# Shaping a minibinder against a YolD-like protein

Target, a YolD-like protein from Thermoactinomycetaceae (possibly a single domain): MNIHKVSDPVQRTFQNHHTSSMFSLEHTIELIDRIQKAYENNSPILLVYRTPFGHRQFCGFVDRIEPDDRTIHLFNGSIKRKIDLTSMVTLELV

Starting minibinder, 68 residues: PPLPPGARPFDALVERRDGTREVIPIYAYRANGALVWNLDIDTSRVKRIRLRDRSDPSGAVAREVRFA

The two are predicted to dock like this:
Amino acid sequence: MNIHKVSDPVQRTFQNHHTSSMFSLEHTIELIDRIQKAYENNSPILLVYRTPFGHRQFCGFVDRIEPDDRTIHLFNGSIKRKIDLTSMVTLELV
Amino acid sequence: PPLPPGARPFDALVERRDGTREVIPIYAYRANGALVWNLDIDTSRVKRIRLRDRSDPSGAVAREVRFA
Repeated sequence: MNIHKVSDPVQRTFQNHHTSSMFSLEHTIELIDRIQKAYENNSPILLVYRTPFGHRQFCGFVDRIEPDDRTIHLFNGSIKRKIDLTSMVTLELV
Repeated sequence: PPLPPGARPFDALVERRDGTREVIPIYAYRANGALVWNLDIDTSRVKRIRLRDRSDPSGAVAREVRFA
């Protein structure tokens, strides 16, 4: 596990709640870090995530990260989406 | 609900892994130097999505997203 800094409340909460393989935890922490930066820069993202019914994608902006609930909230205009942090697959800046 | 300011009609050219292709009308807008769109589909079997501005006479692909 290559985590150099666990001062971010979102990353610390995630690590406390999950039994991890090195790749799965590291990947999710990297995605969280990139989402936080997109939030700070007001940069839109494209996020692919898992659902029980297959993969979905959402293109829009980060509204907030709620580490206690293990969720992020995204929006695109009036459309809102709440996504479980563990369901995230890939992220791109658009 | 109202579209974001500056939204323009686009086509989403969806190519699935089995070779099937679908054209879905969408809207997209520019924000912070990026093209933002809304397309709520299952991407599990999607190979790529290409976005094309319907008003662009060149037919150029404005954005391409590939799915793993």

The site centred on the target strand running from His55 to Phe61. The binder's second and third strands lay against target Pro44, Cys59, Phe61 and Asn76, the following loop tracked target His55 to Gln57, and the fifth strand reached target Leu46 and Val48.

Every structure and effect on binding here came from computation, not experiment. Each mutant was made from the running best, initially the starting design, and compared with it.

## The central strands and adjoining loop

The first mutant combined P1G and N38Q. Binder Pro1 had only grazed target Ser78, while Asn38, just past the third strand, rested on target Ile79. The pair was expected to be a much weaker binder and could not be placed reliably on the target. Asn38 was the likelier culprit, given its closer contact, but neither swap was tested alone.

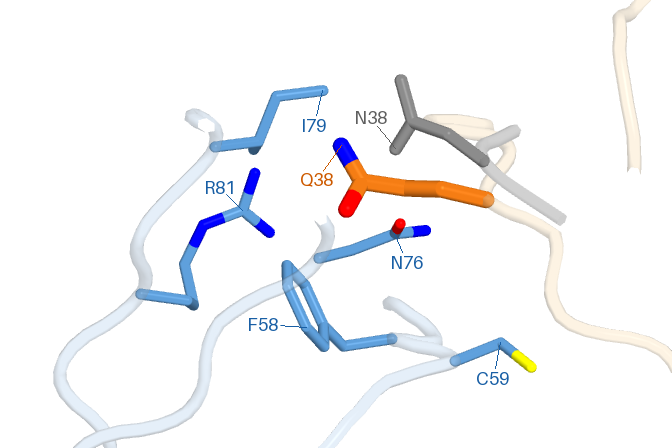
N38Q overlaid on the earlier pose, with the old side chain gray, the new one orange, and target residues including Asn76 and Ile79 blue. These views use one predicted model apiece and draw its polar contacts as dashes; some don't hold up in repeat predictions, and the text doesn't count them.

Y29P and A34L came next. Second-strand Tyr29 had leaned on and hydrogen-bonded to target Asn76, and third-strand Ala34 sat against target Pro44 and Val94. The prediction was a far weaker binder, with no dependable bound structure. Proline may have distorted the strand, or leucine may have overfilled alanine's space.

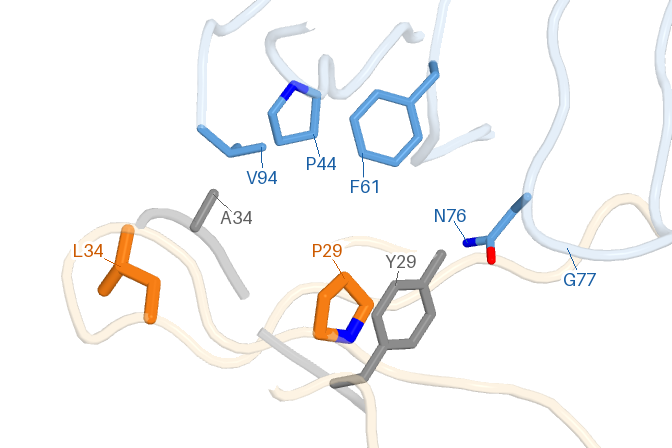
Y29P and A34L beside target Pro44, Asn76 and Val94.

S44R replaced a loop serine that hydrogen-bonded to the backbone of target His55. This mutant was expected to bind more weakly. Arginine lay against target Gly54 and His55, and binder Asp42 also met Gly54, but the added contact apparently did not repay the lost hydrogen bond.

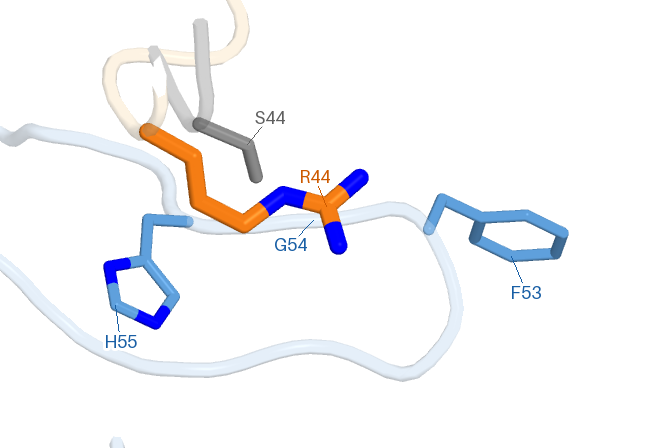
S44R near target Phe53, Gly54 and His55.

Y29H and L39R changed the tyrosine on target Asn76 and a loop leucine whose backbone bonded to target Gln57. A much weaker binder was expected, and its position was uncertain. Histidine might have lacked tyrosine's reach, or the new arginine might have been repelled by target Arg56.

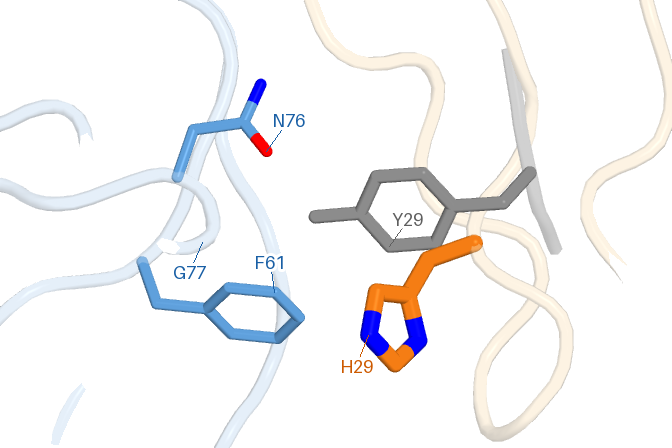
Y29H overlaid on the earlier pose, near target Phe61, Asn76 and Gly77.

A31L enlarged a second-strand alanine touching target Phe61, while I41Q changed a loop isoleucine that skimmed target His55 to Gln57. Predicted binding fell sharply, leaving no convincing complex. Crowding against Phe61 and loss of hydrophobic support within the loop were both plausible causes.

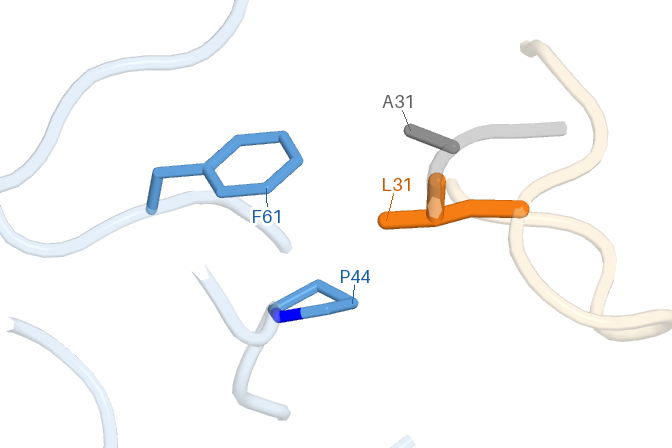
A31L beside target Pro44 and Phe61.

## The fifth strand and the loop near target Val48

F67S removed a fifth-strand ring that rested on target Val48. The mutant was expected to bind about as well as the running best and was not kept. Serine made no lasting target contact, suggesting that this peripheral packing contributed little.

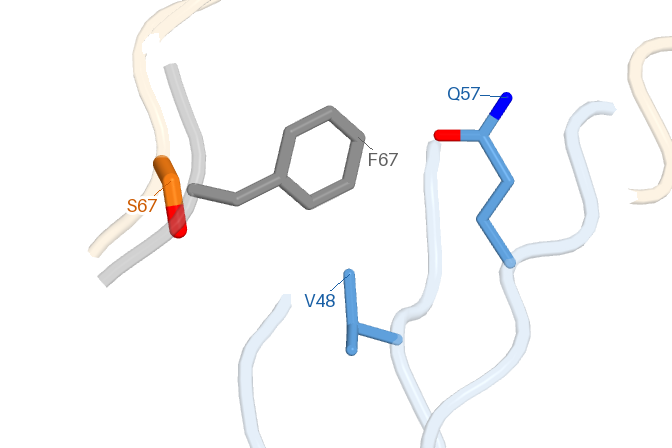
F67S near target Val48 and Gln57.

T43Y altered a loop threonine that touched target Gln57 and shared a backbone hydrogen bond with target His55. It was predicted to give a weaker binder. Tyrosine kept that bond and spread across target His55, Arg56 and Gln57. Elsewhere, binder Trp37 traded contacts with target Cys59 and Asn76 for a bond to Gln57, and binder Asn38 left target Ile79 for the Cys59 backbone. The large ring probably shifted how the binder sat.

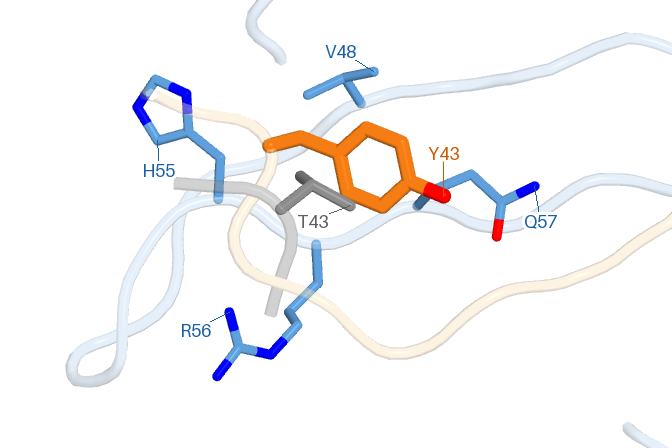
T43Y among target Val48, His55, Arg56 and Gln57.

## Around target Cys59, Gln57 and Arg56

W37M replaced the third-strand tryptophan, which covered target Leu46, Cys59 and Val94 while its backbone bonded to target Asn76. This single swap was expected to make a far weaker binder, and no reliable pose emerged. Flexible methionine, although hydrophobic, presumably could not substitute for a flat, rigid ring.

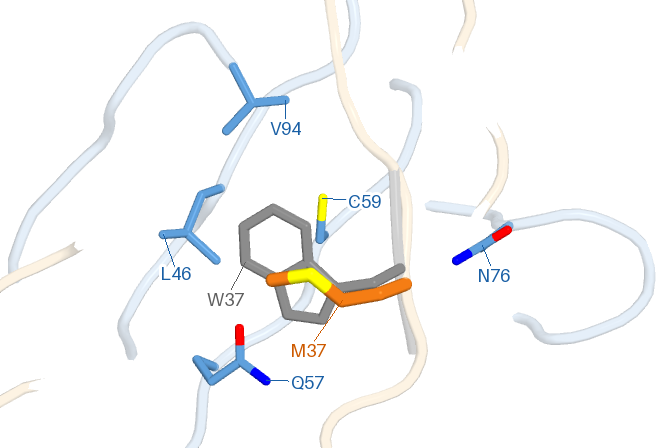
W37M overlaid on the earlier pose, near target Leu46, Cys59 and Val94.

L39F and I41L exchanged two hydrophobic loop residues, the first bonded through its backbone to target Gln57 and the second only brushing the target. Expected binding was essentially unchanged, so the running best stood. Both contact patterns survived, and binder Trp37 gained a hydrogen bond to Gln57. These positions seemed to tolerate other large nonpolar side chains.

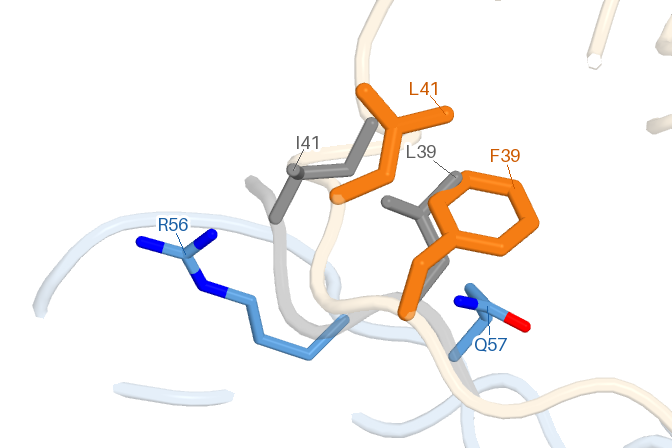
L39F and I41L beside target Arg56 and Gln57.

D40Q neutralized the loop aspartate that formed a salt bridge with target Arg56, and T43Y again replaced the threonine beside target His55 and Gln57. Together they were expected to yield a much weaker binder, with no trustworthy placement. Because T43Y alone had cost less, the charge at binder position 40 probably mattered.

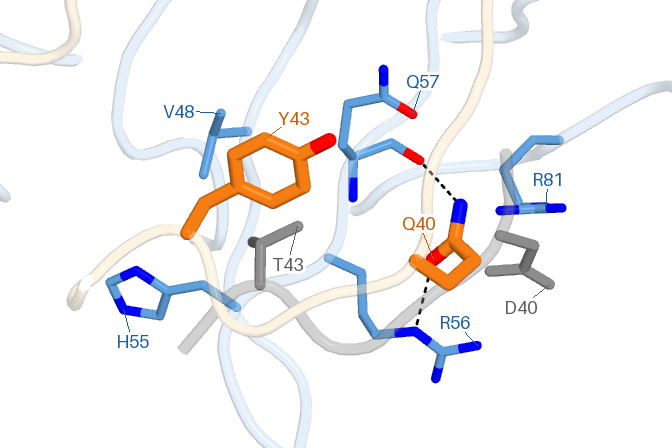
D40Q and T43Y with target His55, Arg56, Gln57 and Arg81.

## The rim of the site

P1Q and R63N changed marginal contacts: binder Pro1 near target Ser78, and fifth-strand Arg63 near target Glu92 to Val94. The result was a weaker predicted binder. Gln1 remained marginal and Asn63 had no steady target partner, while packing against target Gln57 passed from binder Thr43 to Trp37. Losing arginine's attraction to Glu92 may have contributed, though the swaps were not separated.

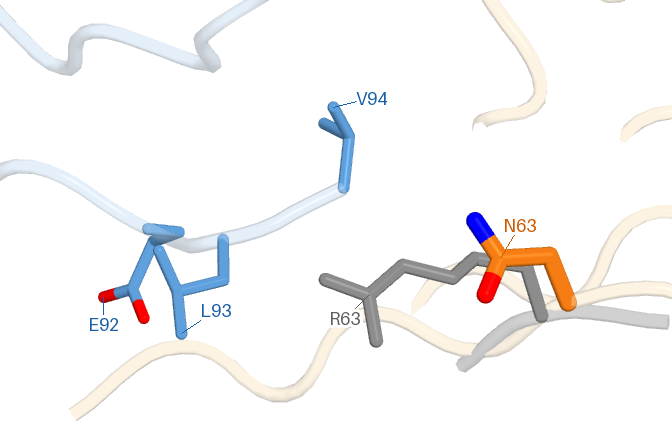
R63N near target Glu92, Leu93 and Val94.

## Along the target strand from His55 to Phe61

I24L changed a second-strand residue with no steady target contact, and T43V replaced the threonine on target His55 and Gln57. This mutant was expected to be a stronger binder and became the running best, carrying both swaps forward. Leu24 stayed off the target, while Val43 kept the backbone bond and nestled against His55, Arg56 and Gln57. Tyrosine had touched the same residues, so valine's compact, threonine-like shape may have made the difference, although Leu24 could also have helped.

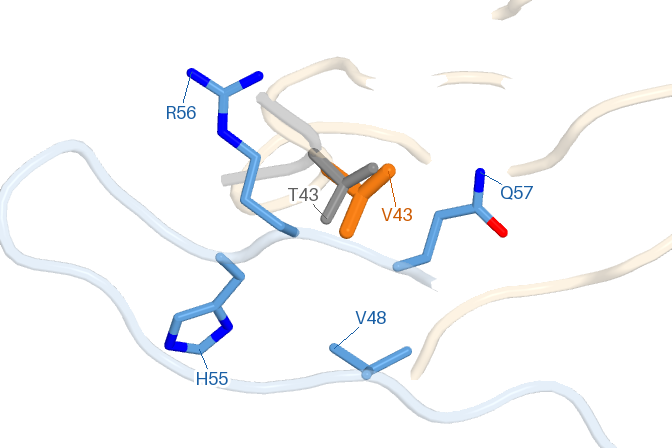
T43V among target Val48, His55, Arg56 and Gln57.

W37Y revisited the tryptophan, which now lay on target Leu46 and Cys59, its backbone still bonded to target Asn76. A stronger binder was predicted, and the swap joined the running best. Tyrosine gave up Leu46, kept the other contacts, and both touched and hydrogen-bonded to target Gln57. Binder Asp40 also gained a salt bridge to target Arg81. A smaller ring with a hydroxyl apparently suited this partly polar surface.

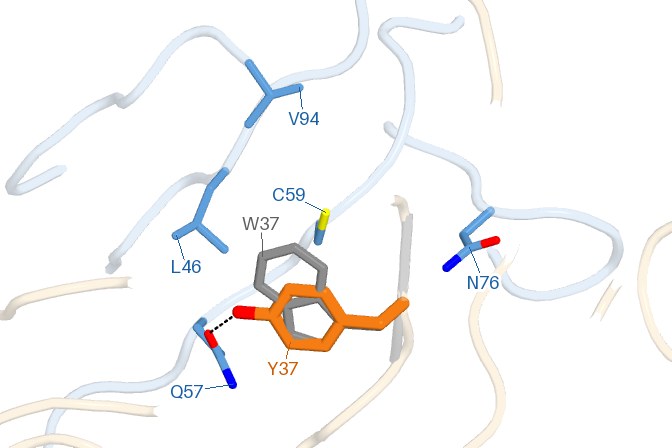
W37Y beside target Leu46, Gln57, Cys59 and Asn76.

Y37V then removed that ring from target Gln57 and Cys59. The mutant was expected to bind far more weakly and had no well-defined pose. Valine suits strands, but it probably could not span this surface. Together with the methionine result, this argued for an aromatic residue.

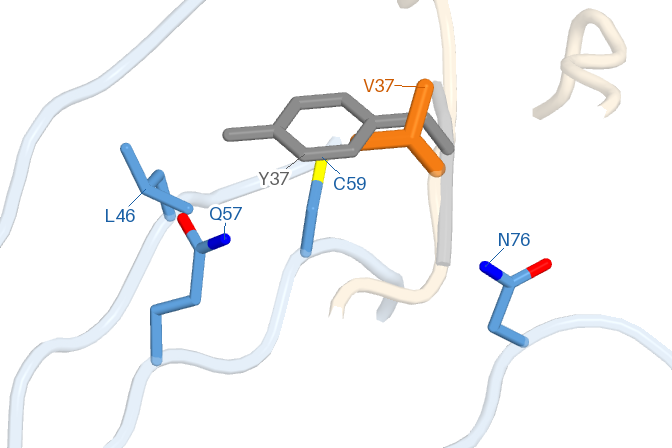
Y37V overlaid on the earlier pose, near target Leu46, Gln57 and Cys59.

V43P replaced the valine lying across target His55 to Gln57 and paired with the His55 backbone. It gave a much weaker predicted binder whose placement was unresolved. Proline lacks an amide hydrogen and restricts the chain, so it likely disrupted the pairing that threonine, tyrosine and valine had all preserved.

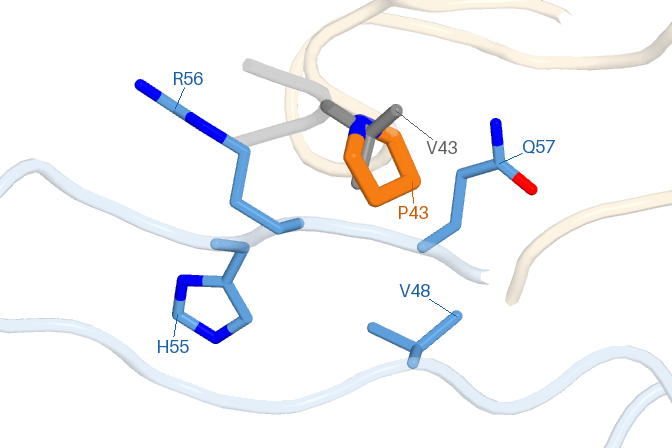
V43P beside target His55, Arg56 and Gln57.

V36F enlarged a third-strand valine seated against target Pro44, Cys59 and Phe61, while D42E lengthened a loop aspartate that grazed target Phe53 to Arg56. Expected binding dropped steeply, and no credible complex formed. An oversized ring in a snug site seemed the likelier cause, but glutamate could not be excluded.

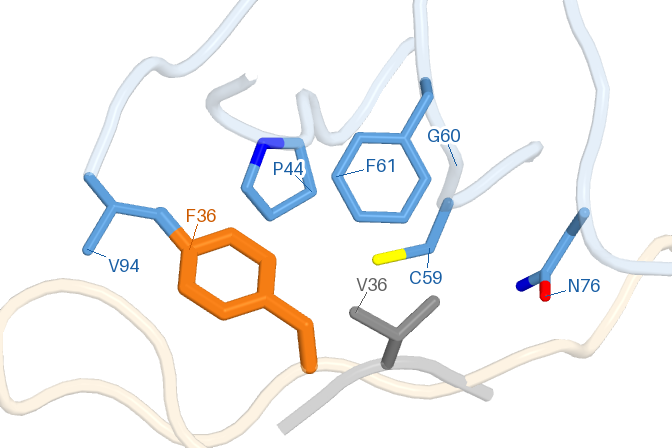
V36F among target Pro44, Cys59 and Phe61.

I41G stripped the side chain from the loop isoleucine that skimmed target His55 to Gln57. A weaker binder was expected. Glycine gained a backbone bond with Gln57 and binder Asn32 bonded to target Ser43, but binder Asn38 lost target Ile79. Greater loop flexibility may have outweighed the new bonds.

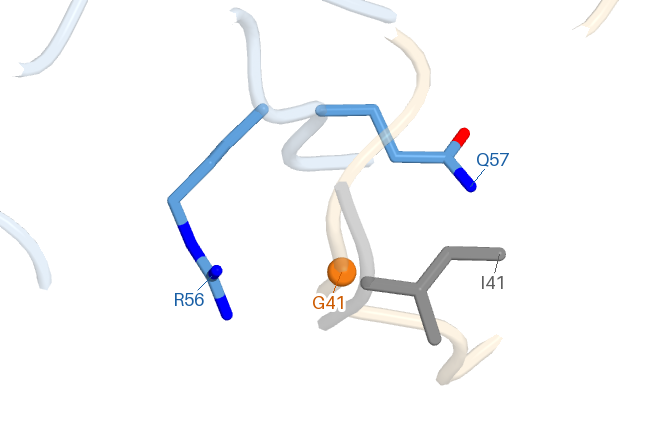
I41G near target Arg56 and Gln57.

V36G took away the side chain touching target Pro44, Cys59 and Phe61. This mutant was expected to be a far weaker binder, with no reliable bound arrangement. Glycine probably left a cavity and loosened the strand carrying binder Tyr37.

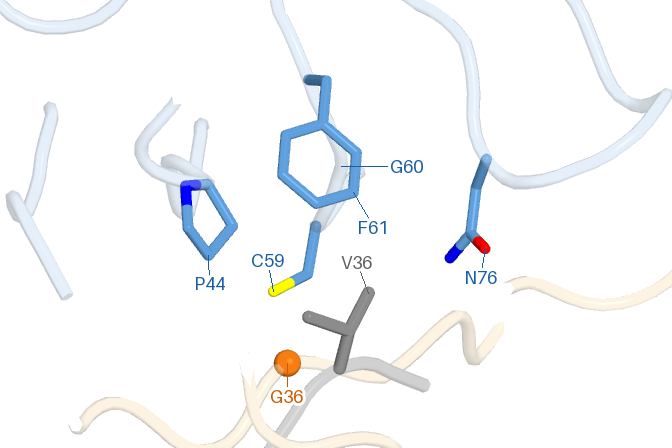
V36G among target Pro44, Cys59 and Phe61.

I41A trimmed the isoleucine at the fringe of target His55 to Gln57 to a methyl group. Predicted binding weakened. Alanine still brushed those residues, but binder Leu39 lost its backbone bond to Gln57, and binder Asp40 lost both its backbone bond to target Arg56 and its bridge to target Arg81. With glycine also costly and leucine tolerated, bulk here seemed to brace the loop.

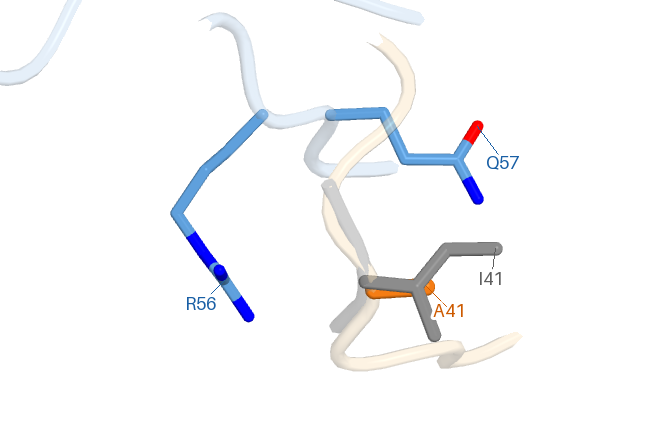
I41A near target Arg56 and Gln57.

## The whole interface

The best design carried I24L, W37Y and T43V. It had a confidently modelled interface and was expected to be a much stronger binder than the start.

Final sequence: PPLPPGARPFDALVERRDGTREVLPIYAYRANGALVYNLDIDVSRVKRIRLRDRSDPSGAVAREVRFA

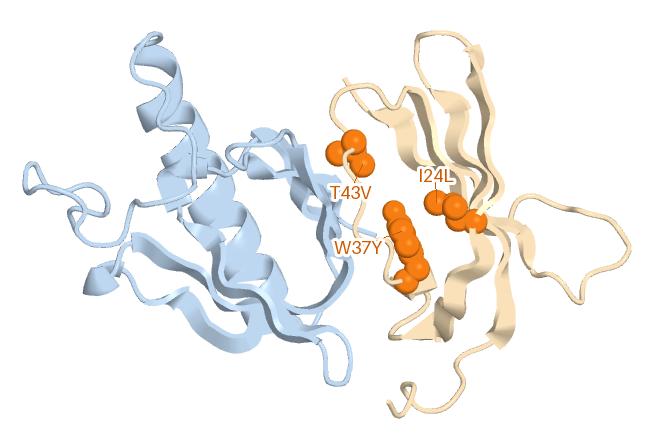
The final complex, with the target pale blue, the binder pale orange and the changed side chains as orange spheres.

The predictions favored a binder anchored by its third strand and the following loop. On the strand, they favored an aromatic residue at position 37, best of all tyrosine reaching target Gln57, and valine at 36 against target Pro44, Cys59 and Phe61. In the loop, they favored a large aliphatic residue at 41 and serine at 44. Paired swaps pointed, less firmly, to an acid at 40 facing target Arg56 and Arg81, compact valine at 43, and keeping binder Tyr29, Ala31, Ala34, Asn38 and Arg63. Binder Phe67 appeared dispensable.

The predictions disfavored losing the ring at 37, hollowing out 36 or 41, placing tyrosine or proline at 43, and trading the hydrogen bond at 44 for bulk.